The binder covers a patch made mostly of loops on a flavodoxin-like domain-containing protein from the TACK group of archaea. Methionine, valine, isoleucine and leucine side chains lie there among stretches of accessible backbone, with the start of a helix and several basic residues alongside.

Target sequence: MKVLIVYDTVSPTRLTEKVAETIGGVLKEKGIEVDSFYVKDANVAILKNYDCLIAGAPTMAFRASNDMRKFLESLPHEDFSGKLAAAFDTQIQSRLSGSAVKGIEDKLKKLGFRLVTAPLIAYVEGKMNQMQLKEGELEKTKKWAQSIAETLQSHSS

Starting design, a 63-residue minibinder: RFKELFEKFKKLLPEENQESFEEFVKWFLKNFGPEDEDDFEDEEEMELFLADALFYYFILVPN

Here is the predicted structure of the unmutated complex.
């Protein structure tokens, strides 16, 4: 089972990158082969070499970041049936914020991916240059990644 | 036009906040807005976007 992580990150403290690195670390510790790319460095052509795509981006104003949206739009109209996916975001916890992670999931499903679990929503806080994950969110991220690993290993056996 | 509406929103702020708000809106438009200002469907969408920008500005930018 081989996993590709593609992430965007737009804040100075690069929190979505930190979440992506944490996910990758947990999967690798479980013996899963993982490659991770910043969204602008991701090549659509390599996707065929992976069994599972994990896509993540920051969310503001009901939108994933523009470069993640562009990446998902660049995916060929090929049927990705038989491939797995999961989605995550980072967002400020607010009643006025929606989550764009559902939009990421909906796009992946339309392309033929099967979602392996519910999305990870990682909450962030603080001013722009001092933004950090809220207390407990890094541990939530690790537990989410462990659940993915268990699902992937169960699926392959 | 987006620029005209932005100027109206900017003037709602105290003068000392206007430059940093403009910098934030550029960042917000770049990362979460449409690729082209002309891709906004109507003035209501632009108003909602700028209202969101104002909300996030006070949360994220020191003042």

All structures here are computed, and each change in binding is judged from a model's assessment of the predicted interface, with no laboratory measurement.

At the start, the binder's second helix lies against target Val10, the loop from Pro58 to Ser65, and Asn66. Its third helix reaches target Ala61, Ile92, Leu96 and Met131, and both helices touch target Met60 and Met128. Each round makes two mutations in the current lead, the best design up to that point.

## Round 1: F28W and P34L

F28W with P34L is predicted to be severely damaging. In the starting design, binder Phe28 in the second helix rests on target Met60, while Pro34 in the following loop only grazes target Arg63. The variant cannot be placed reliably, so its contacts are unknown. Tryptophan may crowd the methionine, or losing proline may loosen the loop. Neither mutation is kept.

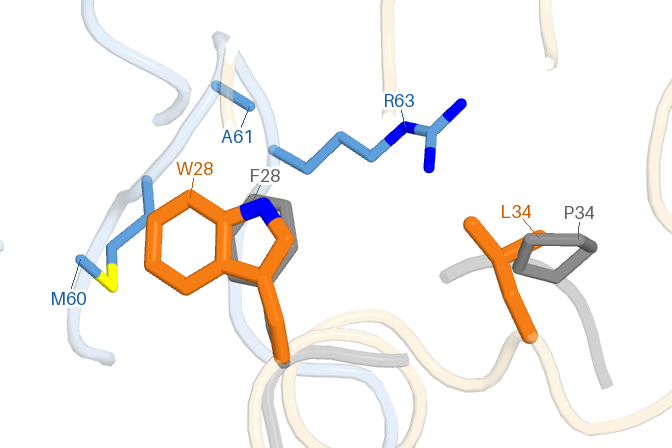
F28W and P34L overlaid on the earlier design's pose, with old side chains in gray, new ones in orange, and target Met60, Ala61 and Arg63 in blue. Dashes in these pictures mark polar contacts in a single prediction; the text follows the consensus of the predictions, so the two can differ.

## Round 2: F32L and D52E

With F32L and D52E, predicted binding is essentially unchanged. Binder Phe32 contacts target Val10, Pro58, Thr59, Met60, Ala64 and Ser65, whereas the smaller leucine reaches only Met60 and Arg63. In the binder's third helix, the longer Glu52 keeps the contact with target Ala61 and adds a salt bridge to Arg63, which may offset the lost packing. The starting design remains the current lead.

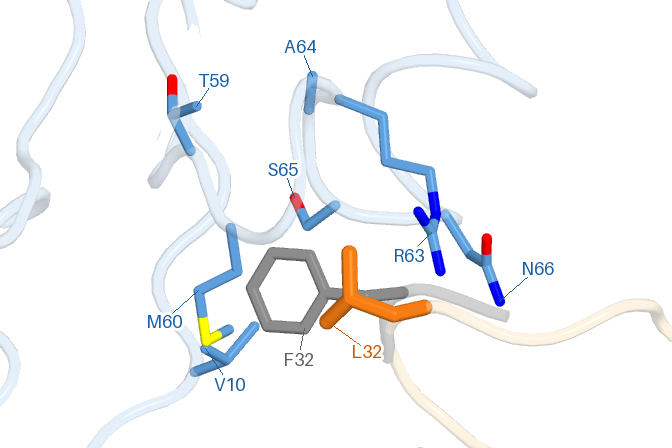
F32L beside target Val10, Thr59, Met60 and Arg63 to Asn66.

## Round 3: L60F and V61F

The variant carrying L60F and V61F is predicted to bind more tightly. Like the leucine before it, binder Phe60 sits against target Ile92, Met128 and Met131 and shares a backbone hydrogen bond with Met128, but it also reaches target Met60. Binder Val61 hardly met target Lys127, while Phe61 lies on target Met128. Flexible methionines fit well against aromatic rings, which plausibly outweighs the loss of backbone hydrogen bonds to target Arg63 and Lys127. Both mutations are carried forward.

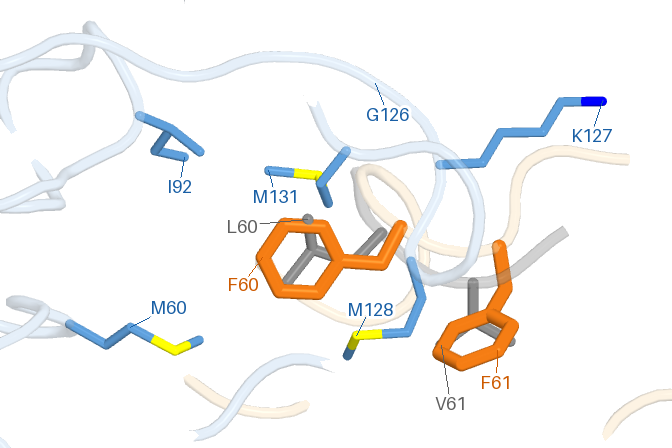
L60F and V61F with target Met60, Ile92, Lys127, Met128 and Met131.

## Round 4: K30E and I59F

K30E and I59F are predicted to be tolerated, with no clear gain. Binder residue 30 bonds to target Asn66 through its backbone, and that bond survives the charge reversal. Binder Phe59 settles against target Ile92, which isoleucine only brushed, while binder Glu35 loses its salt bridge to target Lys70. The current lead stays as it is.

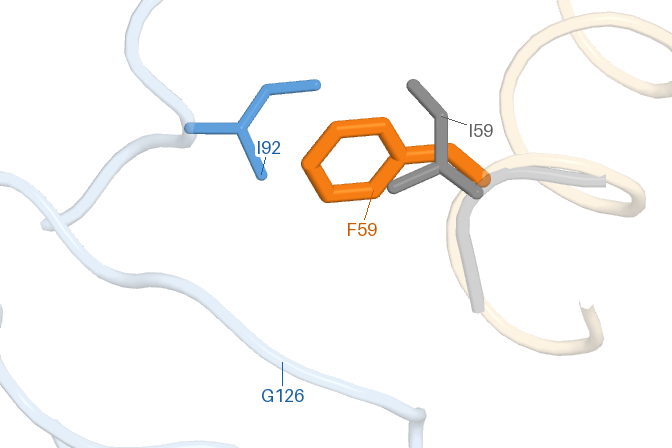
I59F near target Ile92 and Gly126.

## Round 5: F32H and F49Q

After F32H and F49Q, predicted binding is sharply reduced. In the current lead, Phe32 nestles between target Val10 and the loop from Pro58 to Ser65, and binder Phe49 scarcely reaches target Arg63. No dependable arrangement emerges for the variant. Histidine may be too polar for a site that accepted leucine, though glutamine could also disturb the binder's own packing. The pair is dropped.

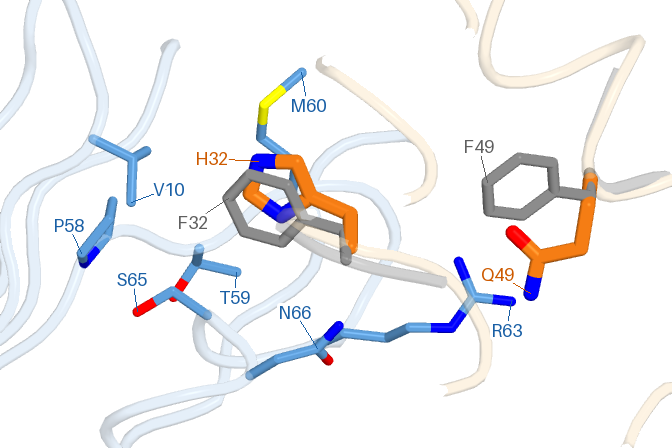
F32H and F49Q superimposed on the earlier pose, with target Val10, Pro58, Met60 and Arg63.

## Round 6: W27V and K30T

Combining W27V with K30T gives a design that underperforms badly in silico and is set aside. Binder Trp27 spans target Val10, Met60 and Met128 and hydrogen-bonds to the Val10 backbone. The variant's position is uncertain, but valine is probably too short to bridge these residues. Both new side chains are also beta-branched, which tends to destabilize a helix.

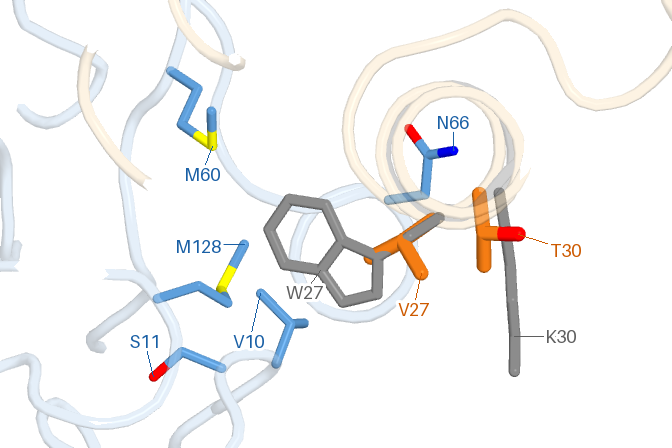
W27V and K30T laid onto the earlier pose, near target Val10, Met60, Asn66 and Met128.

## Round 7: G33H and Y56W

With G33H and Y56W, the design is predicted to bind far more weakly. Binder Tyr56 touches target Met60, Ala61 and Ile92 and hydrogen-bonds to the Ala61 backbone. Tryptophan gives up Ala61 and reaches target Leu96 and Ser97 instead. Binder His33 keeps glycine's backbone bond to target Asn66. The larger ring may fit poorly, or a side chain at 33 may strain the binder's loop. Neither is retained.

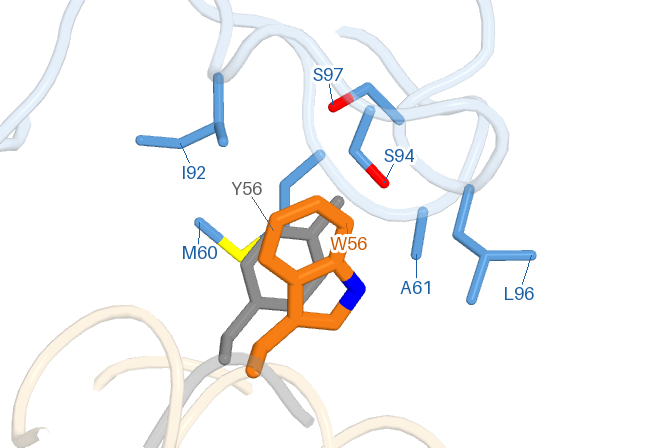
Y56W among target Met60, Ala61, Ile92, Leu96 and Ser97.

## Round 8: W27F and F32W

W27F together with F32W outperforms the current lead in silico. Binder Phe27 still touches target Val10 and Met128, though it gives up Met60 and the hydrogen bond to Val10. Binder Trp32 retains most of phenylalanine's packing and bonds to target Arg63 through both its backbone and its side chain. An indole offers a broad nonpolar face plus a hydrogen bond donor, which likely suits this loop, although the two effects are not separated. Both mutations join the current lead.

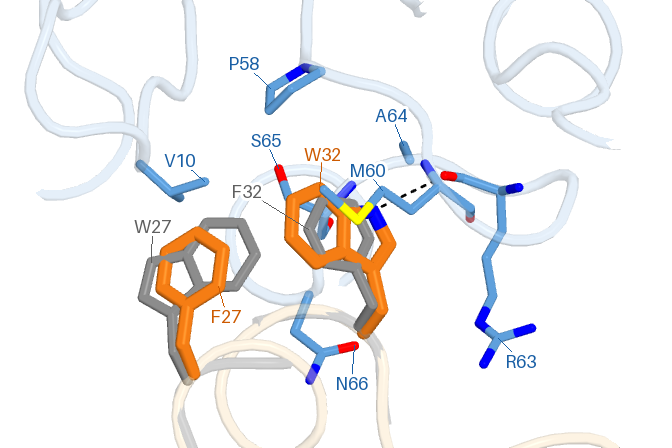
F32W and W27F with target Val10, Pro58, Met60, Arg63 and Ser65.

## Round 9: F28I and Y56I

The pair F28I and Y56I is predicted to be highly damaging. Both isoleucines still contact target Met60, and binder Ile56 also keeps target Ile92, but it has no hydroxyl to bond to the target's Ala61 backbone. Elsewhere, binder Phe24 loses target Met128 and binder Phe55 loses target Ile92, while some new contacts form. The two rings may therefore help position their neighbors, and both stay.

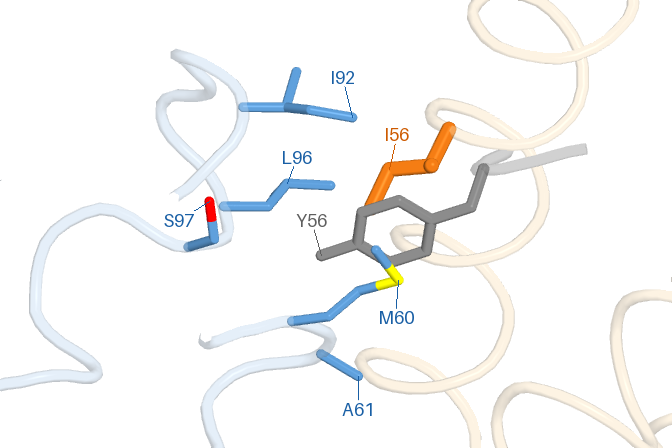
Y56I beside target Met60, Ala61, Ile92 and Leu96.

## Round 10: E35Q and F55L

E35Q and F55L leave predicted binding greatly reduced. Binder Phe55, in the third helix, covers target Ile92 and Leu96, whereas leucine reaches only Leu96. In the binder's loop, Gln35 makes closer contact with target Lys70 but lacks glutamate's complementary charge. Either loss could matter, yet other contacts are gained, so the size of the drop is not well explained. The variant is discarded.

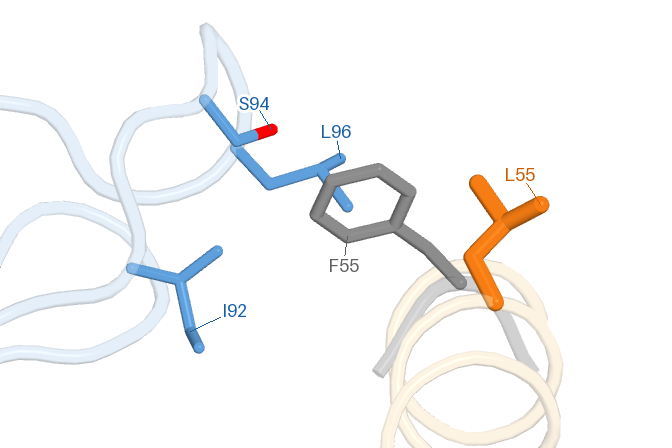
F55L next to target Ile92, Ser94 and Leu96.

## Round 11: G33N and D52V

A design with G33N and D52V is predicted to bind much more weakly and is not kept. Binder Gly33 bonds through its backbone to target Asn66, while binder Asp52 now only skims target Ala61. The modelled complex is too uncertain to show new contacts. The loop may need glycine's conformational freedom, or valine may sit poorly in the third helix.

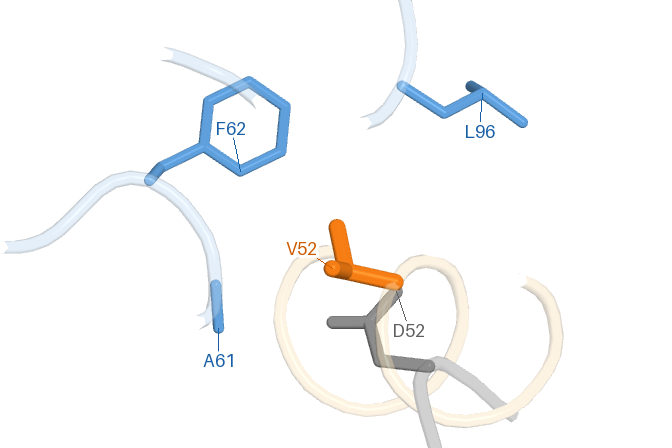
D52V near target Ala61, Phe62 and Leu96.

## Round 12: F24I and F27Y

F24I with F27Y underperforms by a wide margin in silico. In the current lead, Phe24 lies on target Met60 and Met128, and Phe27, a helical turn away, on target Val10 and Met128. The variant has no trustworthy placement. Isoleucine may cover the methionines less well, or tyrosine's hydroxyl may lack a partner. Both phenylalanines remain.

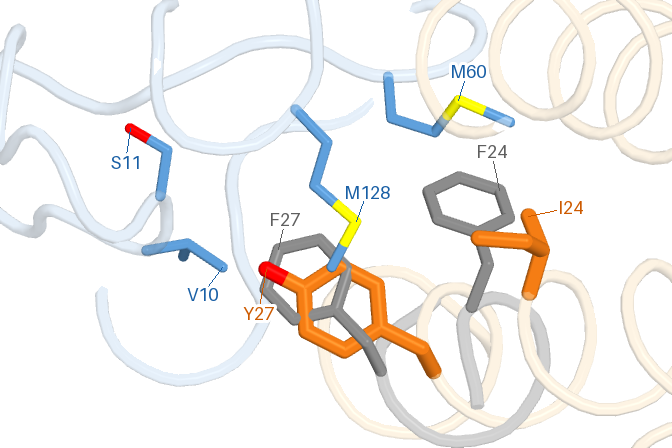
F27Y and F24I with target Val10, Ser11, Met60 and Met128.

## Round 13: F27A and P62F

Together, F27A and P62F are predicted to be very damaging, and neither is adopted. Alanine removes the ring that links target Val10 and Met128, while phenylalanine replaces a proline near the binder's end that leans on target Lys127. The new contacts cannot be established, but lost bulk at binder position 27 would also fit the result with valine.

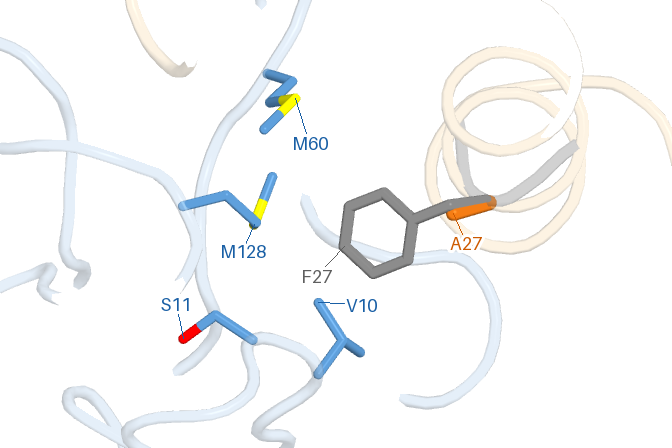
F27A placed on the earlier pose, beside target Val10, Ser11, Met60 and Met128.

## Round 14: F2W and L29F

With F2W and L29F, predicted binding is improved. Binder residue 2, in the first helix, has no consistent target contact before or after, and residue 29 only ever grazes target Asn66. Elsewhere, binder Phe28 gains target Ala61 and binder Trp32 gains hydrogen bonds to the target backbone at Pro58 and Met60, while binder Tyr56 loses its bond to Ala61. The benefit is probably indirect, perhaps through repacking of the binder's helices. This variant becomes the current lead.

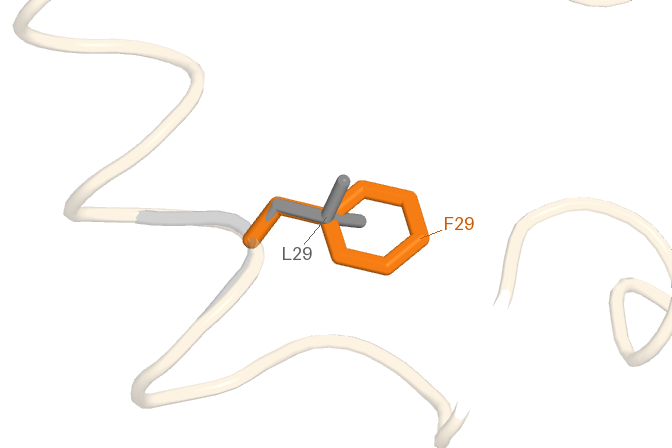
L29F, with no target residue near enough to be drawn.

## Round 15: F27H and F55V

F27H and F55V yield a design predicted to bind far more weakly. Binder His27 makes only marginal contact with target Val10 and Met128, where phenylalanine packed, and binder Val55 keeps target Leu96 but loses Ile92. Binder Trp32 also loses hydrogen bonds to the target backbone at Met60 and Arg63. Thinner hydrophobic coverage at both sites is a likely cause, and the current lead stands.

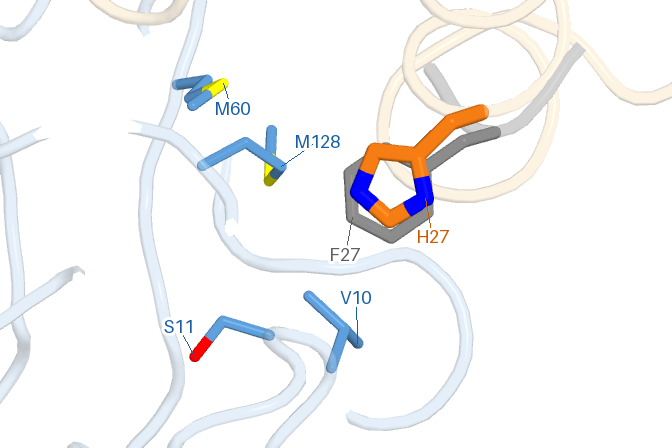
F27H alongside target Val10, Ser11, Met60 and Met128.

## Round 16: G33N and I59V

When G33N is paired with I59V, predicted binding is strongly reduced. Binder Gly33 supplies a backbone bond to target Asn66, while binder Ile59 only brushes target Ile92 and Gly126. The variant cannot be positioned with confidence and is rejected. Since I59V is a mild change and every pair replacing Gly33 fares poorly, glycine's loss is the likelier cause.

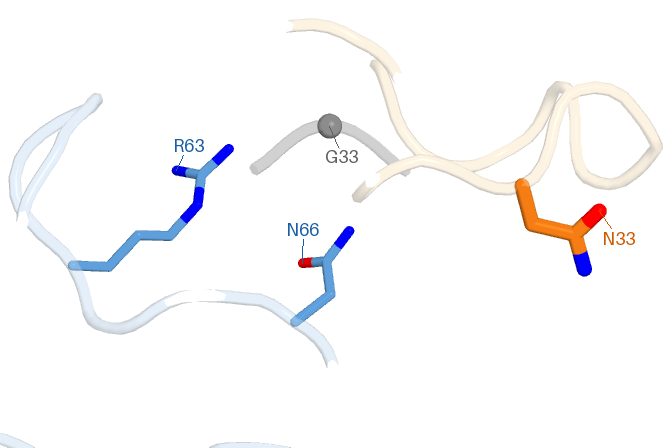
G33N overlaid on the earlier pose, near target Arg63 and Asn66.

## The resulting design

The best design comes from round 14 and carries F2W, W27F, L29F, F32W, L60F and V61F. It far outperforms the starting design in silico, and its interface is modelled with confidence.

Final sequence: RWKELFEKFKKLLPEENQESFEEFVKFFFKNWGPEDEDDFEDEEEMELFLADALFYYFIFFPN

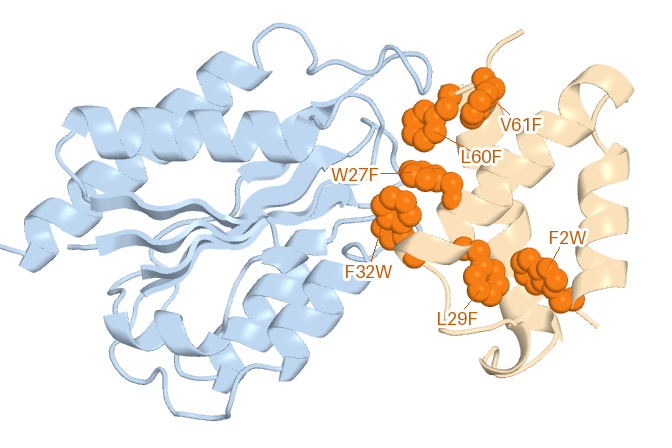
The whole final complex, with the target in pale blue, the binder in pale orange and side chains that differ from the start as orange spheres.

## What this target wants

The predictions favor aromatic side chains spread over the target's hydrophobic loops, although paired mutations leave each individual preference an inference. Binder position 32 suits a large, mostly nonpolar residue, best of all tryptophan, which packs along the target loop from Pro58 to Ser65 and bonds to its backbone. Binder Phe24, Phe27 and Phe28 together cover target Val10, Met60 and Met128. Binder Phe55 and Tyr56 share target Ile92 and reach Leu96 and Met60 respectively, while binder Phe60 and Phe61 gather around target Met128.

The favored polar contacts mostly involve backbone, including those from binder residues 30, 31 and 33 to target Asn66, and the final interface has no salt bridge. Larger aromatics at binder positions 2 and 29 appear to help indirectly.

The predictions argue against replacing binder Gly33, putting a small or more polar side chain at 27 (even tyrosine), using histidine at 32, or trading the rings at 24, 28, 55 and 56 for aliphatic side chains. Bulk alone is not favored either, since pairs that place tryptophan at 28 or 56 are predicted to bind far more weakly.